# Nanobody variants against a Mycoplasmopsis acyl carrier protein

The target was acyl carrier protein (ACP) from Mycoplasmopsis, a small protein that carries acyl chains in lipid metabolism.

Target sequence: MNTREIIIKKLQNLTKVKFNEDSLLEDLKIDSLDLAELIIEAEQAFEISIDDNKLNDVKTVKDVILLIENSN

The site was a mostly helical surface, with aliphatic side chains bordered by polar and largely acidic residues. The binder was a nanobody (VHH), numbered here sequentially rather than by an antibody scheme.

Starting binder: QVQLVESGGGVVQPGRSLRLSCAASGFTGILVSMGWYRQAPGKQRELVASIEIFGDGTNYADSVKGRFTISRDNSKNTMYLQMNSLKPEDTAVYYCATETFSRRTGVPTTHWGQGTQVTVSS

Predicted complex (target, then binder):
């Protein structure tokens, strides 16, 4: 139910590669368009606005989670 | 609004190197990728190299693998193409391109630079 668990489940639907928070997004073979859509869905679901400048620094699963959690 | 400023093109001899730069600004959506395309006379524009904004994953055309390297500076939205071991077949106009994803429409859009000429000849 928490934000972290929701984001991890959404990421699991975008890749067949097993991962943890330290995993690089590059290694997960996730399409950046799919990840952009996930971010937009999270903005809508949690009623937040994520700073586009912070998106440039996202490299790991943990980065995605923190980006969304810290925007609440 | 999106502005792409390319630099670094020129005329060089085979076997030499060039470095292209592209500074991007004015985005109104989520930047999802940046890349270089090229078009030689009489040919279709083809992908040379791209970099995914999320995770910095790279893709290369087979014809440039091992010779060209794409990179970017996250803090400045600037992308680079290091072109080593240039061949006459690399002669083309090189275009910087970005792909953005609109929050309003959910549709990806590609933005193009003006192009920079690279000529490899003896």
């Amino acid at each position: 139910m928490n934000t972290r668990e929701i984001i991890i489940k959404k990421l699991q639907n975008l890749t067949k590669v097993k991962f943890n928070e330290d995993s690089l997004l590059e290694d997960l073979k996730i399409d950046s368009l799919d990840l952009a859509e996930l971010i937009i869905e999270a903005e809508q679901a949690f009623e937040i606005s994520i700073d586009d400048n912070k998106l440039n620094d996202v490299k790991t699963v943990k980065d995605v989670i923190l980006l969304i959690e810290n925007s609440n | 609004q999106v502005q792409l400023v390319e630099s670094g093109g020129g005329v060089v001899q085979p076997g030499r190197s060039l470095r292209l730069s592209c500074a991007a600004s004015g985005f109104t959506g989520i930047l999802v990728s940046m890349g270089w395309y090229r078009q030689a006379p009489g040919k279709q524009r083809e992908l040379v190299a791209s970099i995914e904004i999320f995770g910095d994953g790279t893709n290369y055309a087979d014809s440039v693998k091992g010779r060209f390297t794409i990179s970017r500076d996250n803090s400045k939205n600037t992308m680079y193409l290091q072109m080593n071991s240039l061949k006459p077949e690399d002669t083309a106009v090189y275009y910087c391109a970005t792909e953005t994803f609109s929050r309003r429409t959910g549709v990806p859009t590609t933005h193009w630079g003006q192009g920079t000429q690279v000529t490899v000849s003896s």

All structures and outcomes below were computed, and none was checked experimentally. Each mutant was compared with the reference, meaning the best design up to that point. Substitutions always refer to the binder.

## 1. F54I

Against the starting design, F54I was predicted to bind more strongly. In CDR2, F54 had touched target S32, L35, A36, I39, L55 and V58. Isoleucine kept only L35, L55 and V58, while binder E52 and D56 gained packing against target S32 and K59, respectively. A compact, branched side chain may have fitted this aliphatic patch better than a ring. The mutant became the reference.

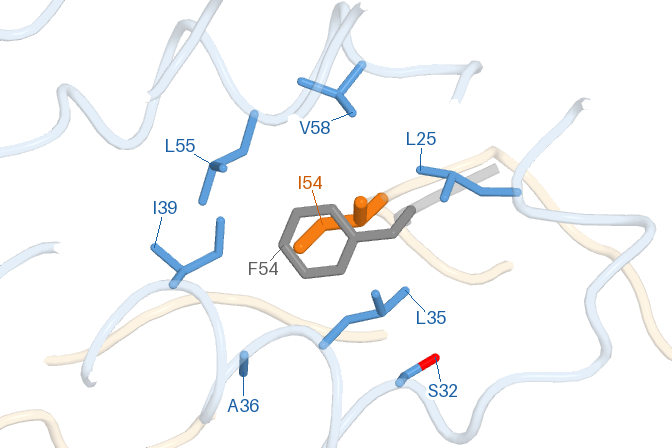
F54I with target L35, A36, I39, L55 and V58, showing the old side chain in gray, the new in orange and target residues in blue. Each close-up shows one of several predicted models, with close polar atoms joined by dashes; a bond that most other predictions lack is treated as absent in the text.

## 2. F101Y

F101Y left the nanobody an equally good binder in the prediction. F101, in CDR3, lay against target A36, E37 and I40, and tyrosine kept these contacts while adding target L33. The extra hydroxyl seemed to be tolerated without offering an advantage, and the reference kept phenylalanine.

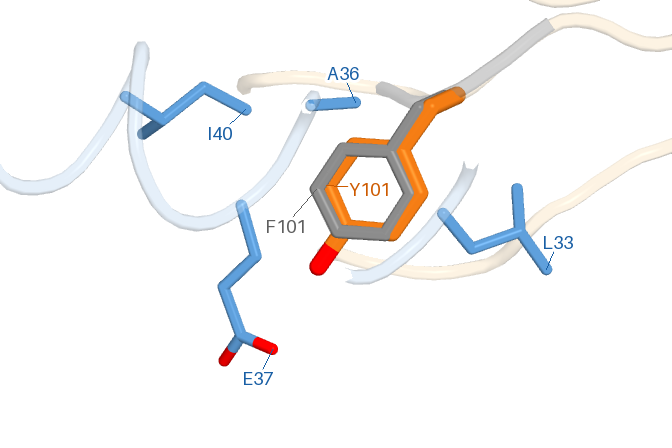
F101Y beside target L33, A36, E37 and I40.

## 3. G55A

The binder was changed by G55A, and predicted binding was impaired. G55, in CDR2, formed a backbone-to-backbone hydrogen bond with target V58. Alanine's backbone bonded to target S32 instead, and binder I53 and I54 lost their packing against target N56 and V58, respectively. The loop probably depended on a conformation or close approach that suited glycine, which was retained.

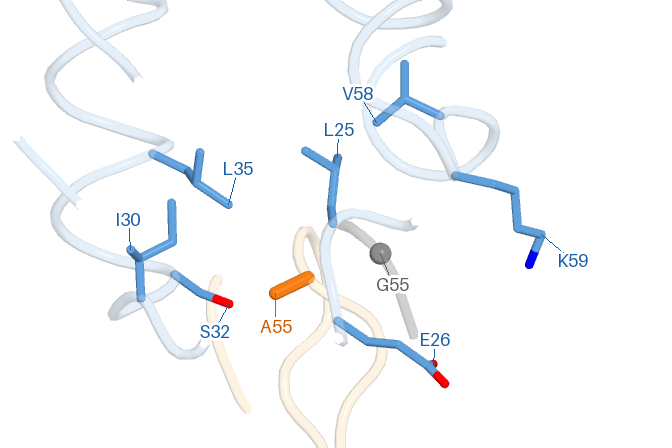
G55A among target residues including S32, V58 and K59.

## 4. G57R

Compared with the reference, G57R was equivalent in modelled binding. G57, in CDR2, only grazed target E26. Arginine rested against E26 and hydrogen-bonded to the backbone of target I30. The cost of ordering a long, flexible side chain may have offset these new contacts, and the substitution was not kept.

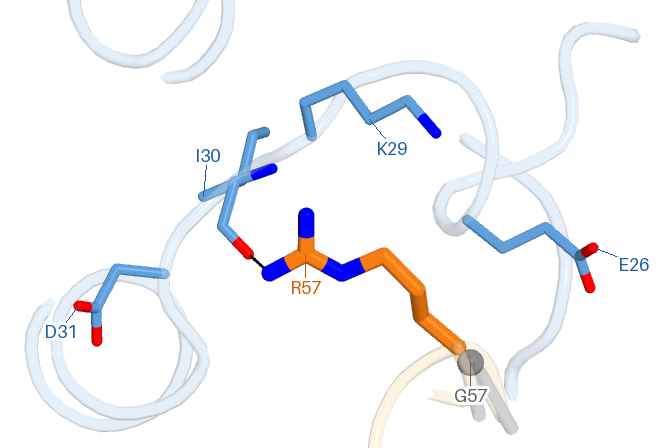
G57R with target E26, K29, I30 and D31.

## 5. I30A

I30A made the nanobody a far weaker predicted binder. Binder I30, in CDR1, had covered target A36 and I40, and with alanine the complex could not be modelled reliably. Trimming the side chain to a methyl group presumably removed important hydrophobic packing against the target helix. Isoleucine stayed.

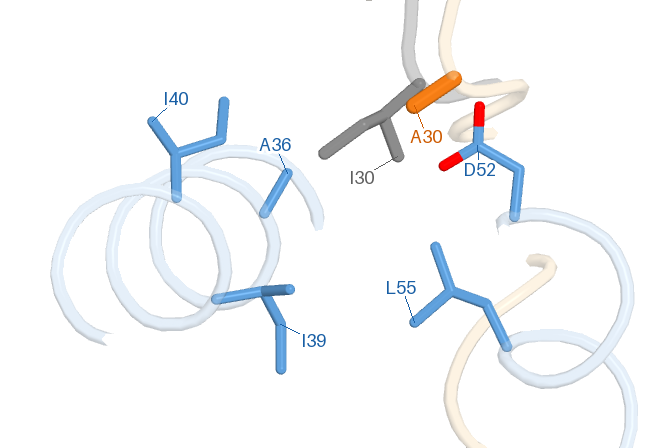
Binder I30A facing target A36, I39, I40, D52 and L55.

## 6. S102Y

After S102Y was introduced, computed binding declined. S102, in CDR3, had only marginal contact with target I40, and tyrosine found no stable partner. Elsewhere, binder R72 lost its hydrogen bonds to target N56, and binder E52 came close to the like-charged target D31. The cost may therefore have been indirect, through a shift across the interface. The reference was unchanged.

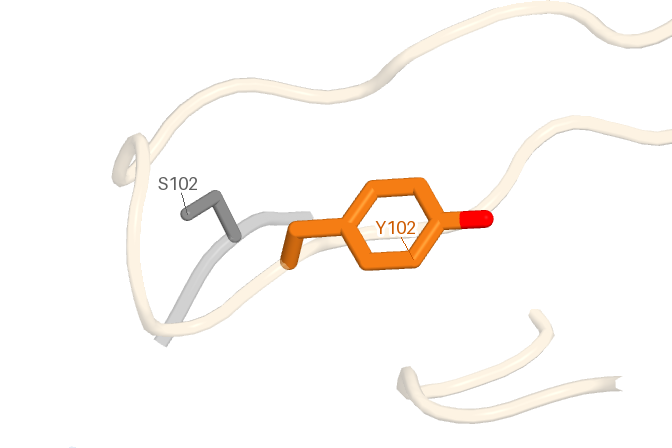
S102Y, with no target residue near enough to be drawn.

## 7. R103E

Relative to the reference, R103E was predicted to bind far more weakly. R103, in CDR3, lay across target I40 and formed salt bridges with target E43 and D52. The mutant had no dependable placement on ACP. Glutamate would have turned attraction to both carboxylates into repulsion, a likely reason for the large loss. It was not carried forward.

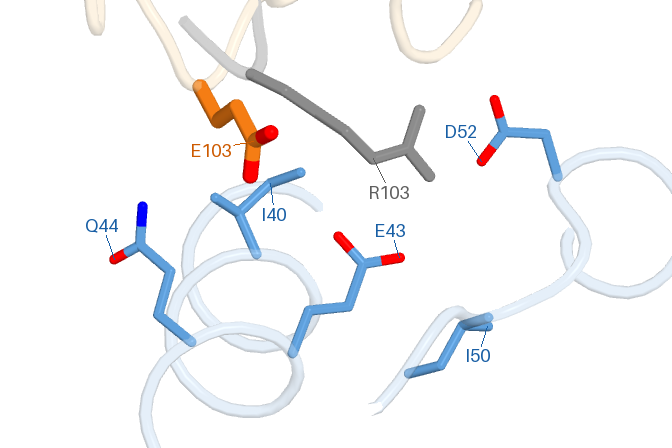
R103E near target I40, E43 and D52.

## 8. R103K

R103K left a weaker binder in the prediction. Lysine preserved the contact with target I40 and the salt bridges to target E43 and D52, so the contacts alone did not explain the loss. Arginine's broad guanidinium group may have bridged the two acids with better geometry. Positive charge alone appeared insufficient, and arginine remained.

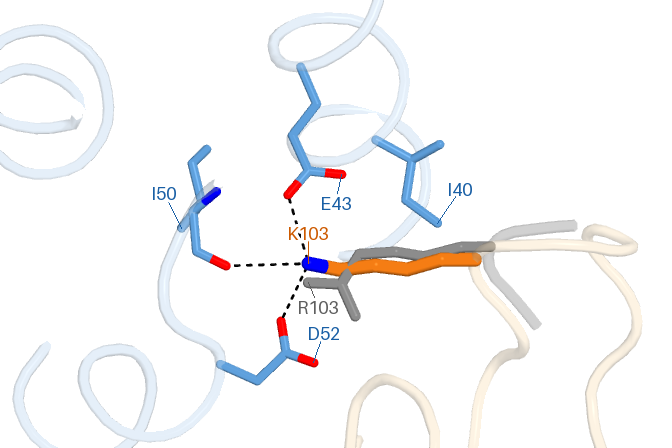
R103K with target I40, E43, I50 and D52.

## 9. I53Y

The binder received I53Y, and a large impairment of predicted binding followed. I53, in CDR2, had rested against target N56, whereas the tyrosine mutant yielded no trustworthy complex. The longer, rigid ring may have crowded the target or distorted the loop carrying binder I54 and G55. The reference kept isoleucine.

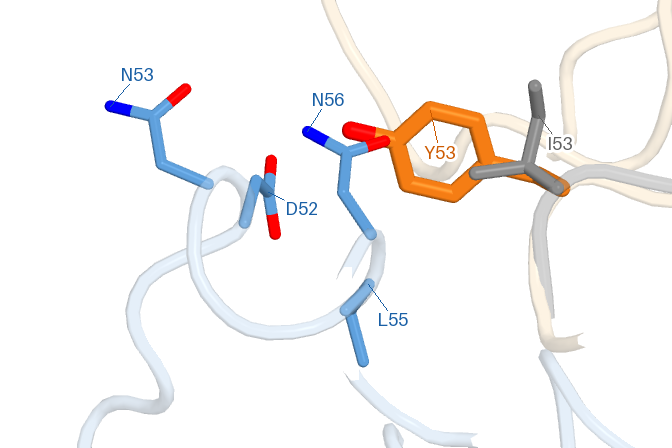
I53Y laid onto the reference pose, with target D52, N53, L55 and N56.

## 10. G55Y

Against the reference, G55Y was weaker in computed binding. Tyrosine reached target E26, I30 and D31 and hydrogen-bonded to the backbone of target I30. However, the backbone bond to target V58 disappeared, as did packing by binder I53 on target N56 and binder I54 on target V58. Alanine had caused these same losses, suggesting that the glycine loop arrangement was worth more than added side-chain contacts. G55 stayed.

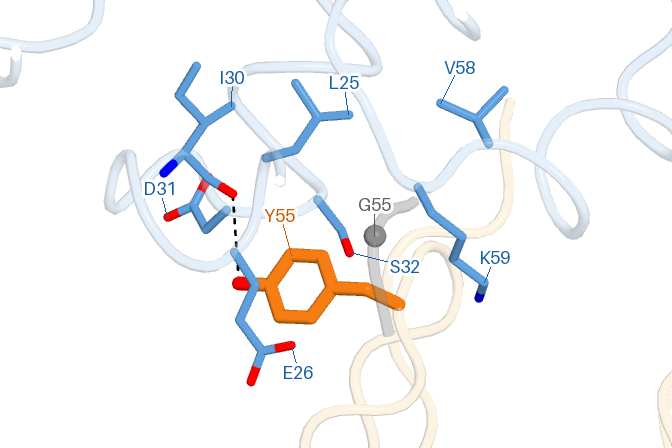
G55Y among target residues including E26, I30, D31 and V58.

## 11. I54E

I54E left the nanobody a much weaker predicted binder. Binder I54 sat against target L35, L55 and V58, and with glutamate no reliable binding mode emerged. Burying a carboxylate among these hydrocarbon side chains would strip away its water without supplying a countercharge, which probably explained the result. Isoleucine was retained.

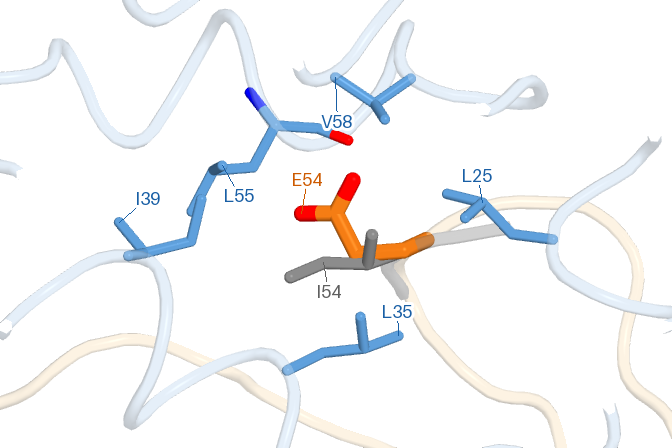
I54E laid onto the reference pose, with target L25, L35, I39, L55 and V58.

## 12. D56G

The binder was changed by D56G, and predicted binding was enhanced. D56, in CDR2, had packed against target K59 and formed a salt bridge with it, while glycine only brushed target E26, V58 and K59. Framework R72 of the binder lost a hydrogen bond to the backbone of target N56, but was also no longer close to the like-charged K59. That relief, or a more easily formed turn, may have outweighed the salt bridge. F54I+D56G became the reference.

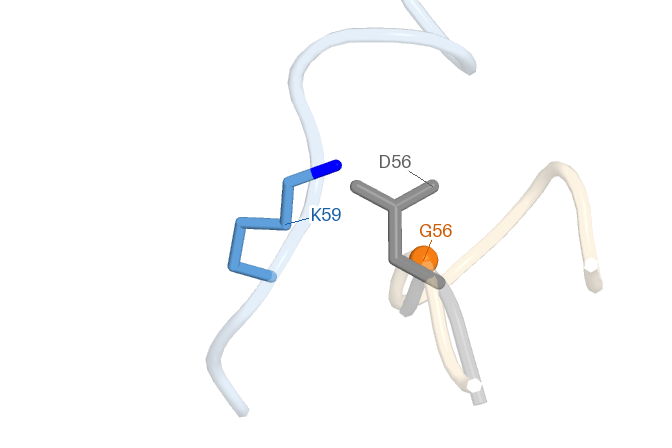
D56G next to target K59.

## 13. V32E+E99R

Compared with the new reference, V32E+E99R was predicted to bind far more weakly. V32, in CDR1, had contacted target S32 and L33, and E99, in CDR3, had also touched L33. The double mutant could not be placed with confidence. A new charge or extra bulk around this leucine may have been unfavorable, but neither substitution was tested alone. Both were dropped.

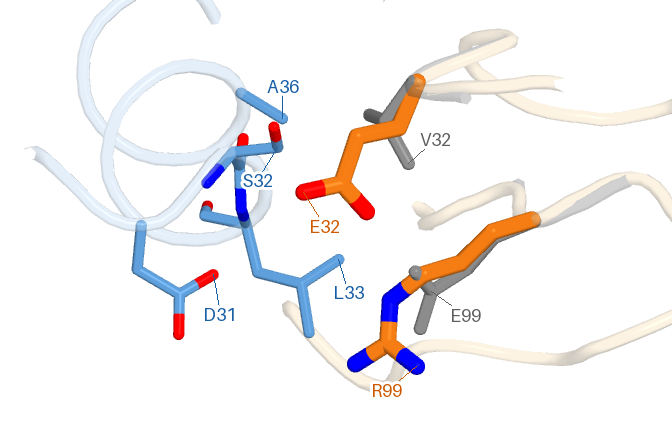
V32E+E99R laid onto the reference pose, with target D31, S32, L33 and A36.

## 14. G56E+R103K

G56E+R103K produced a far weaker binder in the prediction. Binder G56 had made little contact, while R103 had engaged target I40, E43 and D52, and the mutant gave no reliable structure for comparison. Lysine had already been unfavorable at 103, and glutamate returned an acid to a position where glycine had outperformed aspartate. Both could have contributed, and neither was kept.

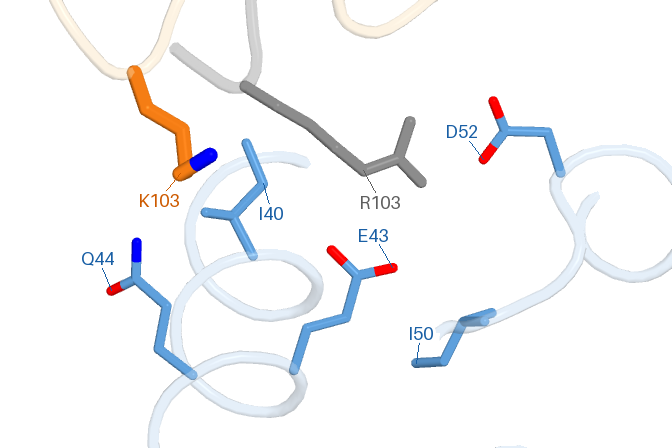
The R103K substitution of this mutant laid onto the reference pose, near target I40, E43 and D52.

## 15. S102F

With S102F in place, modelled binding was impaired. Serine had scarcely reached target I40, phenylalanine made no consistent target contact, and binder I30 lost its packing against target I39. As with tyrosine, an aromatic ring here seemed to disturb contacts elsewhere while adding none of its own. Serine remained.

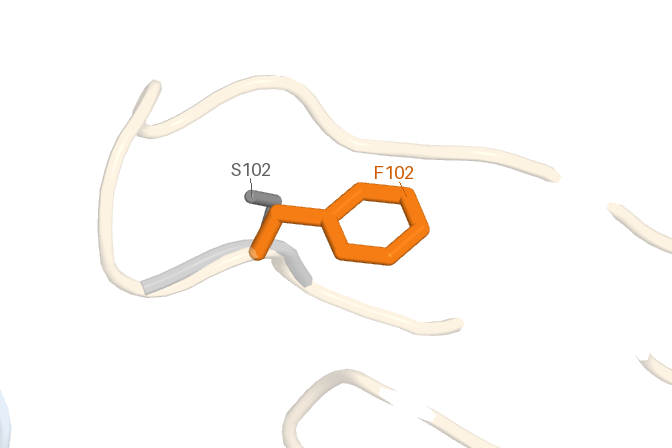
S102F, with no target residue within drawing range.

## 16. G29D+F101L

Against the reference, G29D+F101L was stronger in predicted binding. Position 29, in CDR1, only skimmed target D52 as either glycine or aspartate. Binder L101 kept the contacts with target A36, E37 and I40 and added L33, while binder E52 lost its hydrogen bond to target S32. Leucine may have suited the helix surface, although tyrosine had also reached L33 without benefit. The gain could not be assigned to either substitution, and both were carried forward.

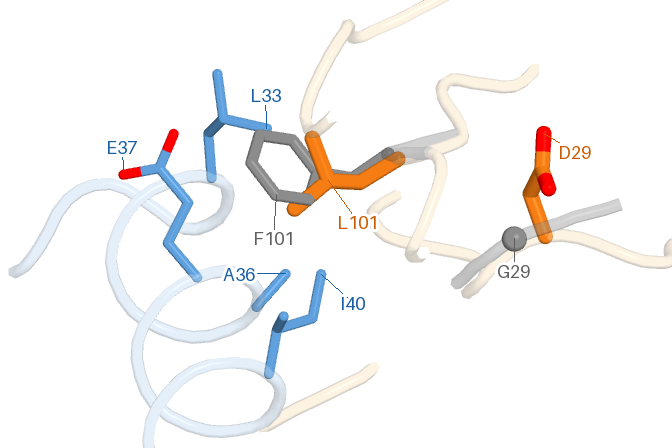
G29D+F101L with target L33, A36, E37 and I40.

## The overall best design

The best design was G29D+F54I+D56G+F101L. It was predicted to bind far better than the starting nanobody, and its interface was modelled with confidence.

Final binder: QVQLVESGGGVVQPGRSLRLSCAASGFTDILVSMGWYRQAPGKQRELVASIEIIGGGTNYADSVKGRFTISRDNSKNTMYLQMNSLKPEDTAVYYCATETLSRRTGVPTTHWGQGTQVTVSS

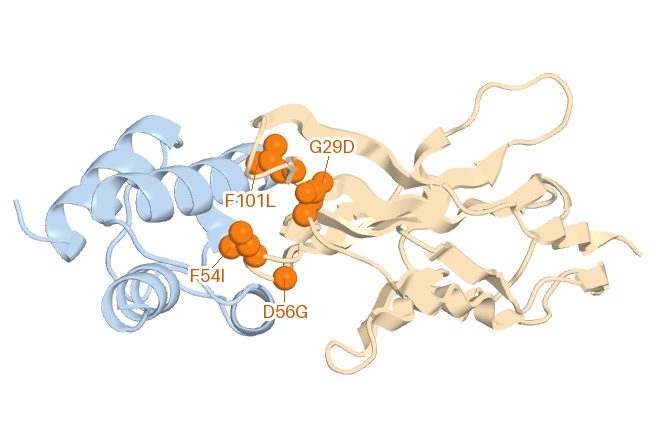
The whole final complex, with the target in pale blue, the binder in pale orange and side chains that differ from the start as orange spheres.

## What the predictions favored

The predictions favored aliphatic side chains over ACP's hydrophobic surface. Binder I54 met target L35, L55 and V58, where it outperformed phenylalanine and, by a wide margin, glutamate. Binder I30 covered target A36, I39 and L55 and needed more bulk than alanine. Binder L101 lay along target L33, A36, E37 and I40, though aromatic rings were also accommodated there, and binder V32 and P108 added packing around target L33.

The favored polar anchors were arginine at binder position 103, paired with target E43 and D52, and glycine at 55, with its backbone bond to target V58. Glycine was also preferred to aspartate at binder position 56. Binder I53, R72 and N74 surrounded target N56.

The binder changes to avoid were acids at 54 or 103, lysine at 103, alanine at 30, replacement of G55, tyrosine at 53, aromatic rings at 102 and the V32E+E99R pair. Additional contacts did not by themselves improve predicted binding, which appeared to depend more on matching side-chain size and charge to the site while preserving the CDR2 backbone contact.